Designing a minibinder against an Ig-like domain of human immunoglobulin superfamily member 10

The target was an Ig-like C2-type domain of human immunoglobulin superfamily member 10: PRITNRPPRSIVTRTGAAFQLHCVALGVPKPEITWEMPDHSLLSTASKERTHGSEQLHLQGTLVIQNPQTSDSGIYKCTAKNPLGSDYAATYIQVI

The starting binder was a helical miniprotein of 68 residues: HLRRRIRRIIERYVRIYMREEIREIVEEELEKAGIEPSEEMIEEQVEELIQEQVEPLFMIVLLELAMQ

Predicted starting complex, target first:
Amino acid sequence: PRITNRPPRSIVTRTGAAFQLHCVALGVPKPEITWEMPDHSLLSTASKERTHGSEQLHLQGTLVIQNPQTSDSGIYKCTAKNPLGSDYAATYIQVI
Amino acid sequence: HLRRRIRRIIERYVRIYMREEIREIVEEELEKAGIEPSEEMIEEQVEELIQEQVEPLFMIVLLELAMQ
Repeated sequence: PRITNRPPRSIVTRTGAAFQLHCVALGVPKPEITWEMPDHSLLSTASKERTHGSEQLHLQGTLVIQNPQTSDSGIYKCTAKNPLGSDYAATYIQVI
Repeated sequence: HLRRRIRRIIERYVRIYMREEIREIVEEELEKAGIEPSEEMIEEQVEELIQEQVEPLFMIVLLELAMQ
């Protein structure tokens, strides 16, 4: 699989300013998108539960953070995976 | 009305600018699966992936509009 809409390498944002990270991938079979947050928790498009605190993972692979705090700063990692392989993208978020 | 227009614009963009990349993905994944693809099979999978790219791009646009 290949990530065709990648998150930026890094972002600086303000507390309370909602932001979103896009990770869209194509593959045969259709890849699963997994986001790992800085606290190492995981959200996946294959899971029924796609919410963690104020983070919500949409089925298309977009991670939305509604109310970021400075503690939400860190590295967010997107992995696209199917049985035939994987692709990977990471972004660093600094909340100020 | 506006939503259908946005979706058509996105689909046209994907068909014009991403078709070659999508075909490369299809050919690569079928080869990894050990399948010798016919042109018809490739074209069917390309069409499916075009729609799979269109849908998330459309949802991204809607999300960005809603967050303004």

The site ran across several target strands and their adjoining loops. The binder's first helix met the positively charged target R2 and a largely nonpolar patch of target P1, L26, V28 and L84. Its second helix shared target L26 and V28, then continued past target V24 and H22 to target H58, Q60 and T62.

All structures and effects on binding described here were computed, and none was tested by experiment. Each round made changes to the best design so far, called the parent sequence, and was judged against it.

Round 1 combined M41R and M59E in the second helix. Binder M41 had no lasting contact with the target, while M59 rested against target Q60. The variant was predicted to bind about as avidly as the parent sequence, which was kept. Binder R41 found no steady partner, and E59 only grazed target Q60, suggesting that neither methionine contributed much.

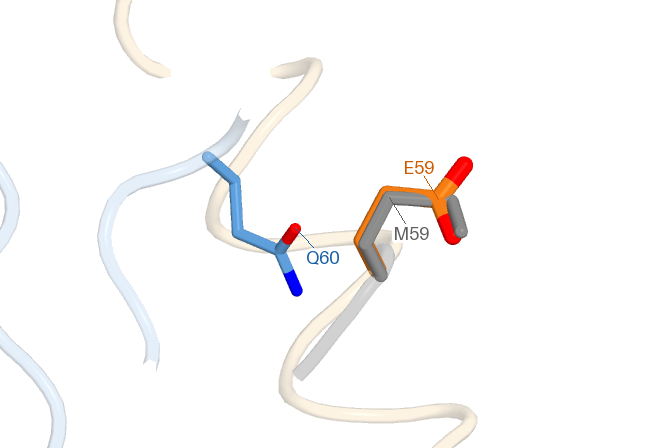
M59E beside target Q60, with the old side chain in gray, the new one in orange and the target in blue. In every panel, a dashed line is a polar contact in that particular model; the text goes by what most predictions agree on, which may be fewer bonds.

Round 2 made I60N and L63H, farther along that helix. Binder I60 had lain against target H22, and L63 against target H58 and T62. After these changes, the binder showed a large predicted loss in affinity and could not be placed reliably on the target. Both changes exchanged a hydrocarbon side chain for a polar one, which is costlier to remove from water, but their effects could not be separated.

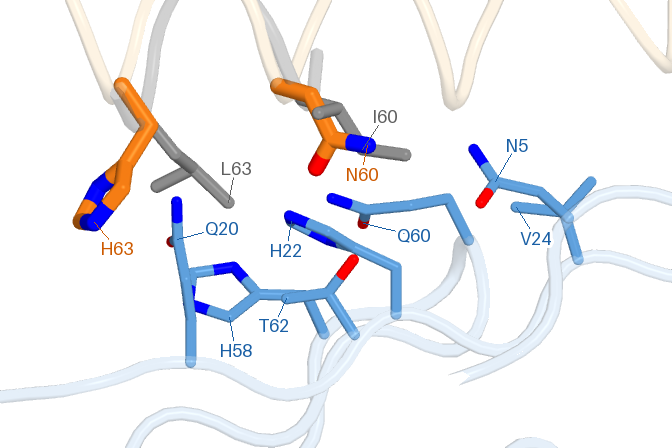
I60N and L63H laid onto the parent's pose, near target H22, H58 and T62.

Round 3 paired M18V in the first helix with L63I in the second. Binder M18 had touched target T4, and L63 target H58 and T62. The resulting sequence was predicted to bind far more loosely, and its position on the target was uncertain. Both replacements remained nonpolar but branched next to the backbone, which alters their reach and tends to suit a helix less well. Either could have been responsible.

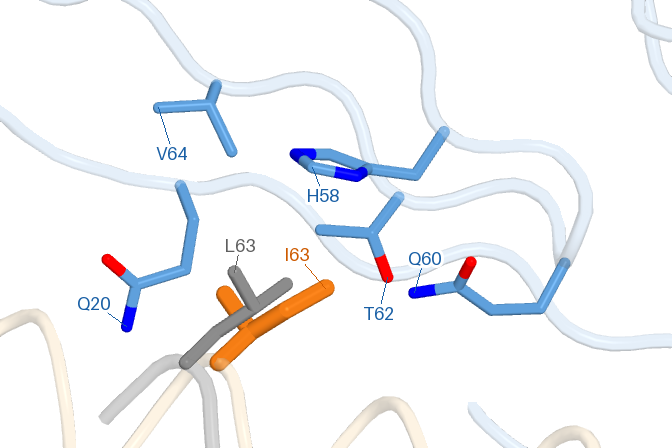
L63I among target Q20, H58, Q60, T62 and V64.

Round 4 introduced L49R and L63K in the second helix. Binder L49 had covered target L26 and V28, while L63 met target H58 and T62. Under these changes, the computed affinity fell steeply, and no dependable arrangement of the complex emerged. Burying a charge in place of either leucine was probably unfavorable.

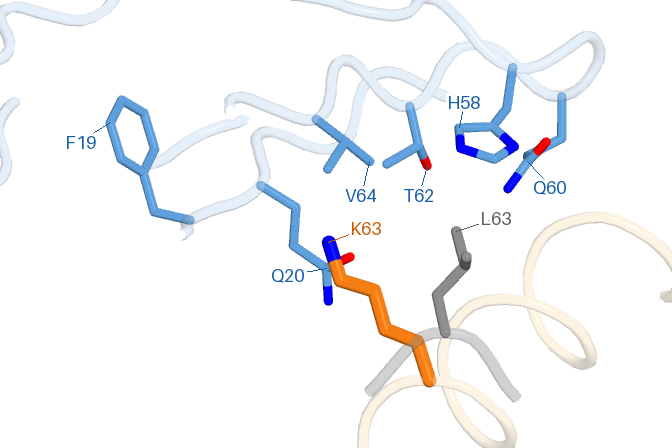
L63K laid onto the parent's pose, near target Q20, H58 and T62.

Round 5 made the single change E21S in the first helix, where the glutamate had formed a salt bridge with target R2. This binder was expected to bind far less avidly than the parent sequence. Its contacts could not be assigned with confidence, but serine is short and uncharged, so loss of the salt bridge was a plausible cause.

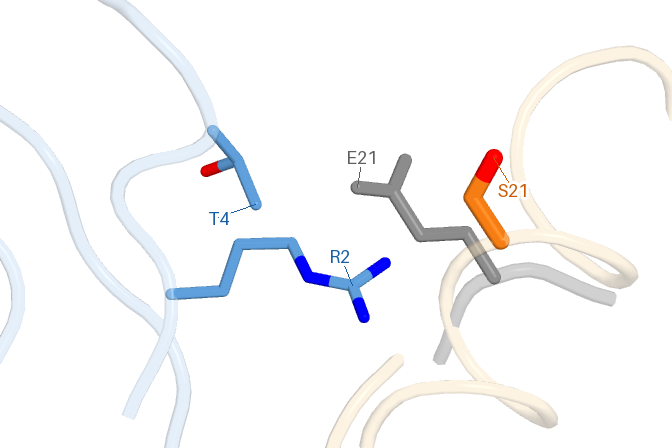
E21S near target R2 and T4.

Round 6 tried L49K, at the leucine that lay over target L26 and V28. The models indicated a large loss in affinity and gave no trustworthy placement of the binder. Changing this position alone was thus enough to upset the predicted complex, most likely because the nonpolar patch offered a lysine nothing in return for shedding its water.

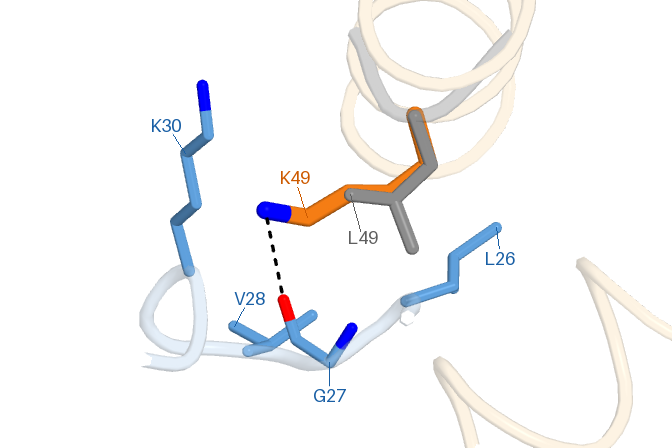
L49K near target L26, G27, V28 and K30.

Round 7 combined L49F and I60Y, replacing the binder's leucine at target L26 and V28 and its isoleucine at target H22. The sequence containing both was modeled as binding much more loosely, with no well-defined position on the target. One or both aromatic rings may have been too broad for spaces that had held aliphatic side chains.

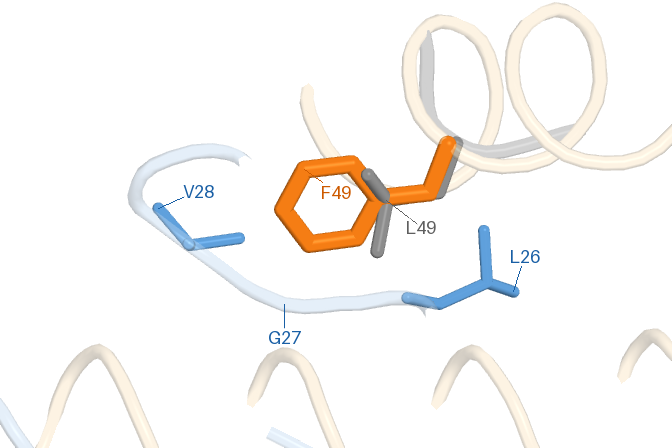
L49F laid onto the parent's pose, beside target L26, G27 and V28.

Round 8 made E29S and Q53N. Binder E29, in the first helix, had nestled among target P1, G27, V28 and L84, forming hydrogen bonds to target N82 and the backbone of target V28. Binder Q53, in the second, had hydrogen-bonded to target T4 and touched target L26. The predicted affinity moved downward, though less steeply than in round 7. The new contacts were uncertain, but either shortened side chain might have fallen short of its partners. The starting design remained the parent sequence.

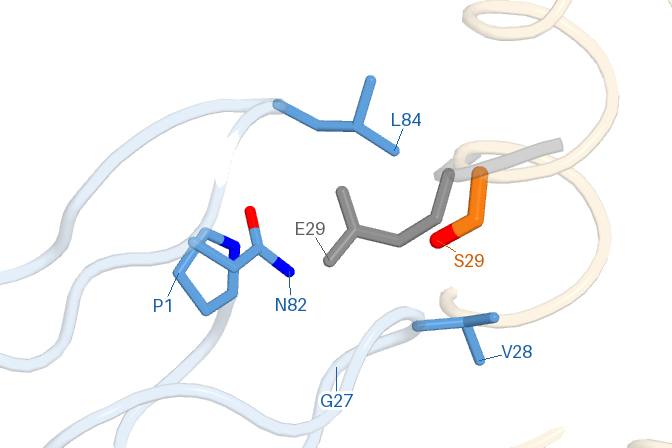
E29S among target P1, G27, V28, N82 and L84.

Round 9 introduced E48I at a second-helix position that made no persistent contact with the target. The binder was predicted to bind more avidly than the parent sequence, and E48I was carried forward. The isoleucine made no persistent contact either, so the interface did not explain the gain. An effect on the binder's own packing or charge was possible.

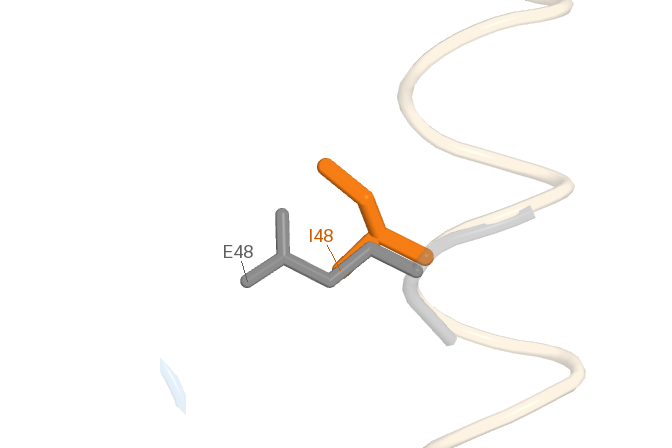
E48I, with no target residue close enough to be drawn.

Round 10 combined E29D and M59I. Binder E29 had supplied the hydrogen bonds to target N82 and the target V28 backbone, and M59 had leaned on target Q60. After these changes, the binder showed a large computed gain in affinity, and both joined E48I in the parent sequence. Binder D29 kept those hydrogen bonds and still touched target P1, V28 and L84, though no longer G27, while I59 stayed against target Q60. Binder L63 lost its packing with target Q20, as did binder M67 with target V64. Aspartate may have held the same partners with less flexibility to give up, but this round could not apportion the credit.

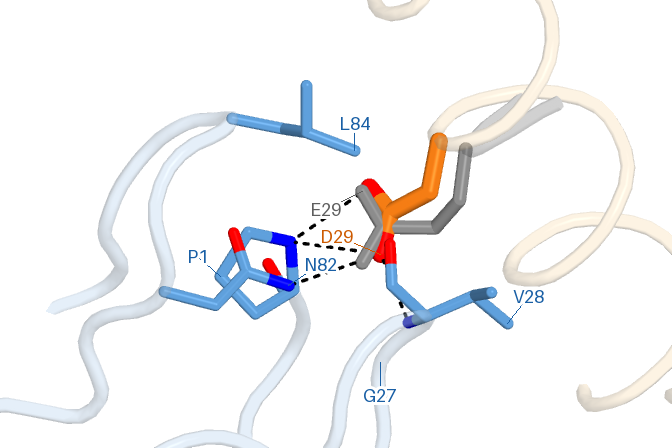
E29D among target P1, G27, V28, N82 and L84.

Round 11 tried I59Q, at the isoleucine lying against target Q60. The sequence was predicted to bind with essentially unchanged tightness, and I59 stayed. The glutamine also lay against target Q60, and binder L63 regained its packing with target Q20. Isoleucine was apparently unnecessary for the preceding gain, which hinted at a role for E29D, although that change was never made alone.

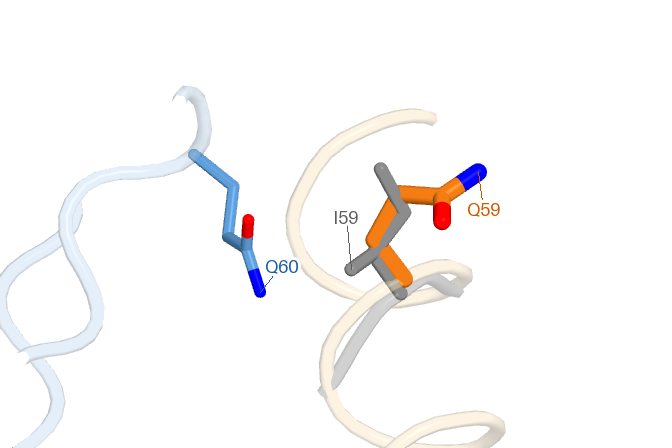
I59Q beside target Q60.

Round 12 made P56A within the second helix, where the proline had touched target V24 and Q60. The modeled affinity rose sharply, and P56A entered the parent sequence. The alanine retained only target V24. Elsewhere, binder E64 gained packing against target H22 and binder M67 against target F19, while binder E52 parted from target K30. Proline lacks the amide hydrogen needed for a regular helix, whereas alanine strongly favors helices, so the change may have steadied this segment and seated its far end better.

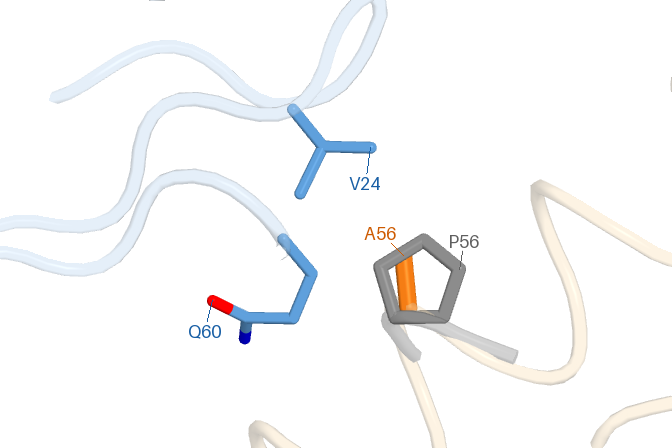
P56A near target V24 and Q60.

Round 13 introduced I25Y in the first helix, where the isoleucine had fitted against target R2 and L26. This binder was expected to bind far less avidly than the parent sequence. The tyrosine kept those neighbors and reached target P1 and G27, and binder Q53 gained a hydrogen bond to the target A25 backbone. However, binder E24 lost its salt bridge to target R2, and binder D29 lost both its contact with target P1 and its hydrogen bond to the target V28 backbone. The large ring seemed to make room for itself at the expense of nearby polar interactions.

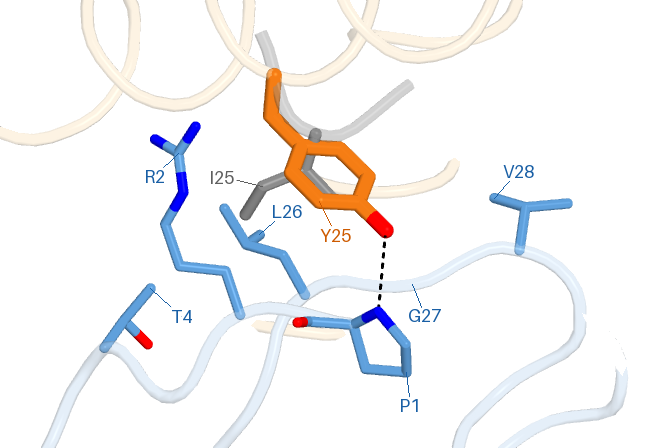
I25Y among target P1, R2, L26 and G27.

Round 14 tried I25E, at the same isoleucine beside target R2 and L26. A large loss in affinity was predicted. The glutamate touched target P1, R2, L26 and G27 and formed a salt bridge with the arginine. Binder E21 reached target L26, and new hydrogen bonds linked binder Q53 to the target A25 backbone and the binder A56 backbone to target Q60. Against this, binder D29 lost target P1 and its hydrogen bond to target N82, and binder L49 lost target G27. The added contacts apparently could not repay the cost of placing a charge against target L26 and disturbing binder D29.

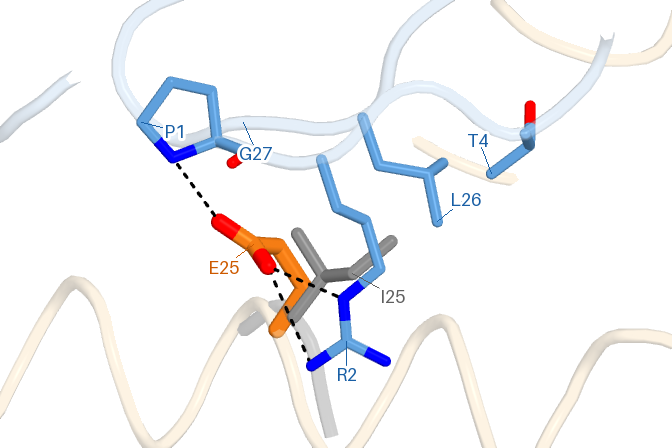
I25E among target P1, R2, T4, L26 and G27.

Round 15 made E28H, replacing another first-helix glutamate that formed a salt bridge with target R2. The sequence was computed to bind about as tightly as before, and the change was not adopted. The histidine had no stable target contact. This salt bridge therefore appeared dispensable, perhaps because binder E21 and E24 remained available to the arginine.

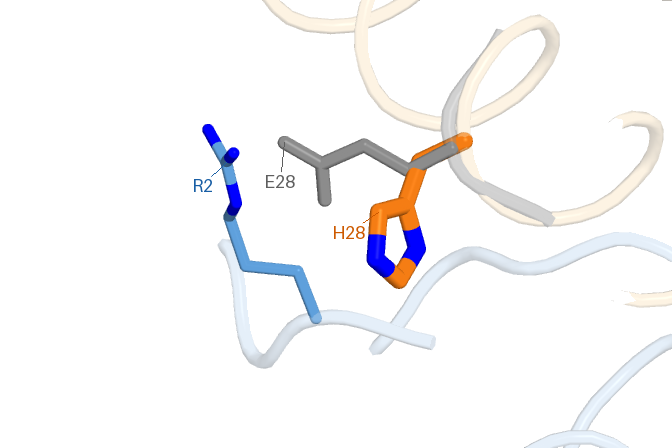
E28H near target R2.

Round 16 paired I25L with L49W. Binder I25 had touched target R2 and L26, and L49 in the current parent sequence covered target L26, G27 and V28. The predicted affinity dropped a long way, leaving the binder's placement unresolved. Tryptophan may have crowded the patch, although the different branching of leucine at position 25 could also have contributed.

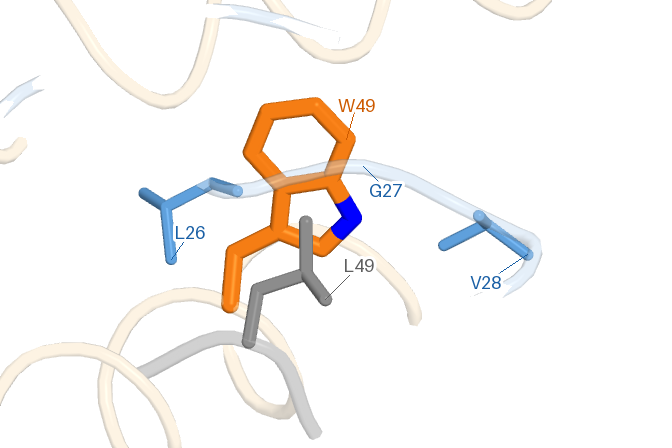
L49W beside target L26, G27 and V28.

Round 17 introduced Q45H in the second helix, where the glutamine had only brushed target V28. The binder was predicted to bind about as avidly as the parent sequence, which was retained. Histidine settled more fully against target V28, but extra contact at this margin of the interface seemed to be worth little.

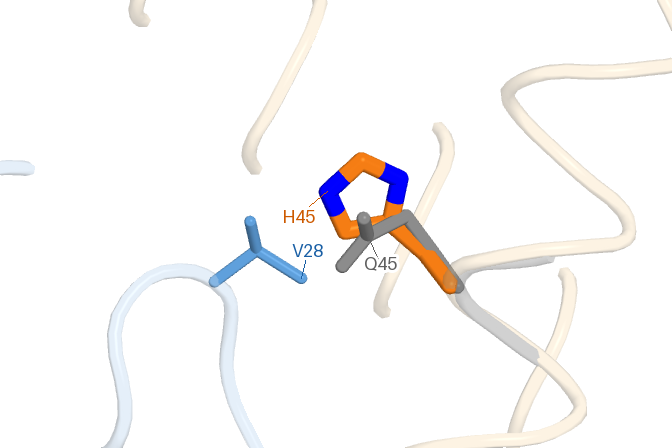
Q45H beside target V28.

Round 18 made V26K in the first helix, at a valine that likewise just reached target V28. After this change, the binder showed a large modeled loss in affinity. The lysine pressed against target V28, while binder D29 lost its packing there and its hydrogen bond to target N82, and binder K32 left target L84. As in rounds 13 and 14, a new contact appeared to come at the cost of the arrangement around binder D29.

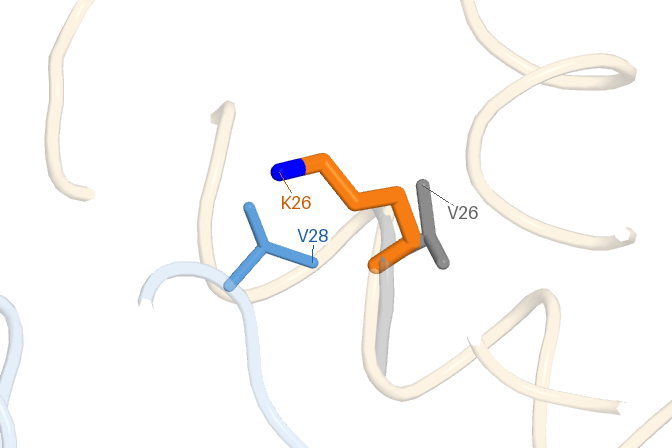
V26K beside target V28.

Round 19 combined D29T and L49Y. Binder D29 had hydrogen-bonded to target N82 and the target V28 backbone, and L49 had lain across target L26, G27 and V28. The sequence was predicted to bind far more loosely, and its contacts could not be established. Threonine removed the carboxylate and tyrosine added a bulky ring, either of which might have spoiled the fit.

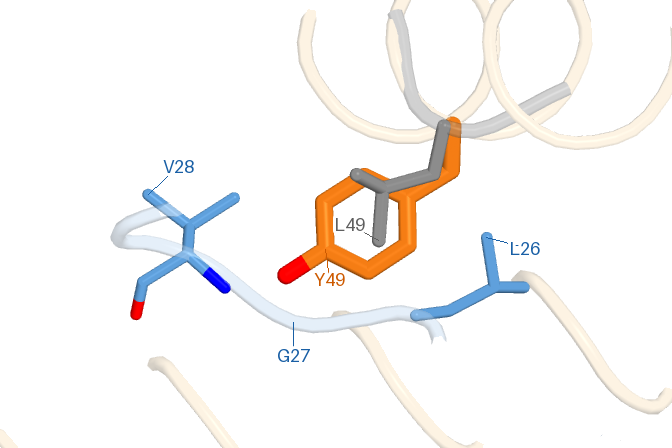
L49Y beside target L26, G27 and V28.

The best design overall came from round 12 and carried E29D, E48I, P56A and M59I. Its interface was modeled with confidence, and it was predicted to bind far more tightly than the starting binder.

Its sequence was: HLRRRIRRIIERYVRIYMREEIREIVEEDLEKAGIEPSEEMIEEQVEILIQEQVEALFIIVLLELAMQ

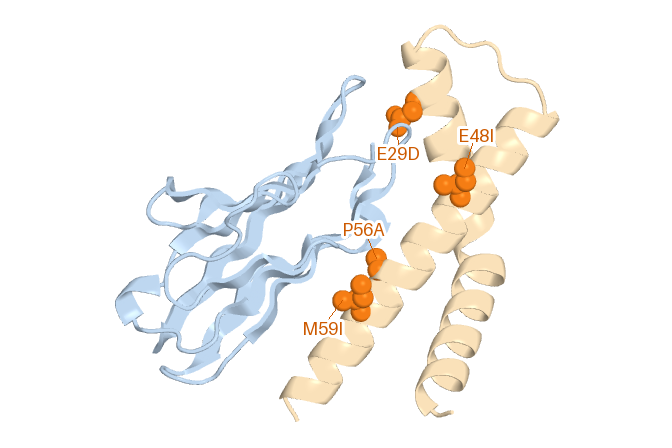
The final complex, with the target in pale blue, the binder in pale orange and the side chains changed from the start as orange spheres.

Taken together, the predictions favored a binder that covered target L26 and V28 with moderately sized aliphatic side chains, isoleucine at binder position 25 and leucine at 49. They also favored retaining binder I60 against target H22 and binder L63 against target H58 and T62, although these were only ever changed alongside another residue. Every variant placing a charged, polar or aromatic side chain at one of these positions fared much worse.

Among polar interactions, the predictions favored glutamate at binder position 21, facing target R2, and a carboxylate at position 29, aspartate in the best design, to hold target N82 and the target V28 backbone. Alanine was preferred to proline at binder position 56, and isoleucine to glutamate at 48, while positions 28, 41, 45 and 59 tolerated the replacements tried. The models disfavored side chains at binder positions 25 and 26 that gained contacts of their own while displacing those of binder D29.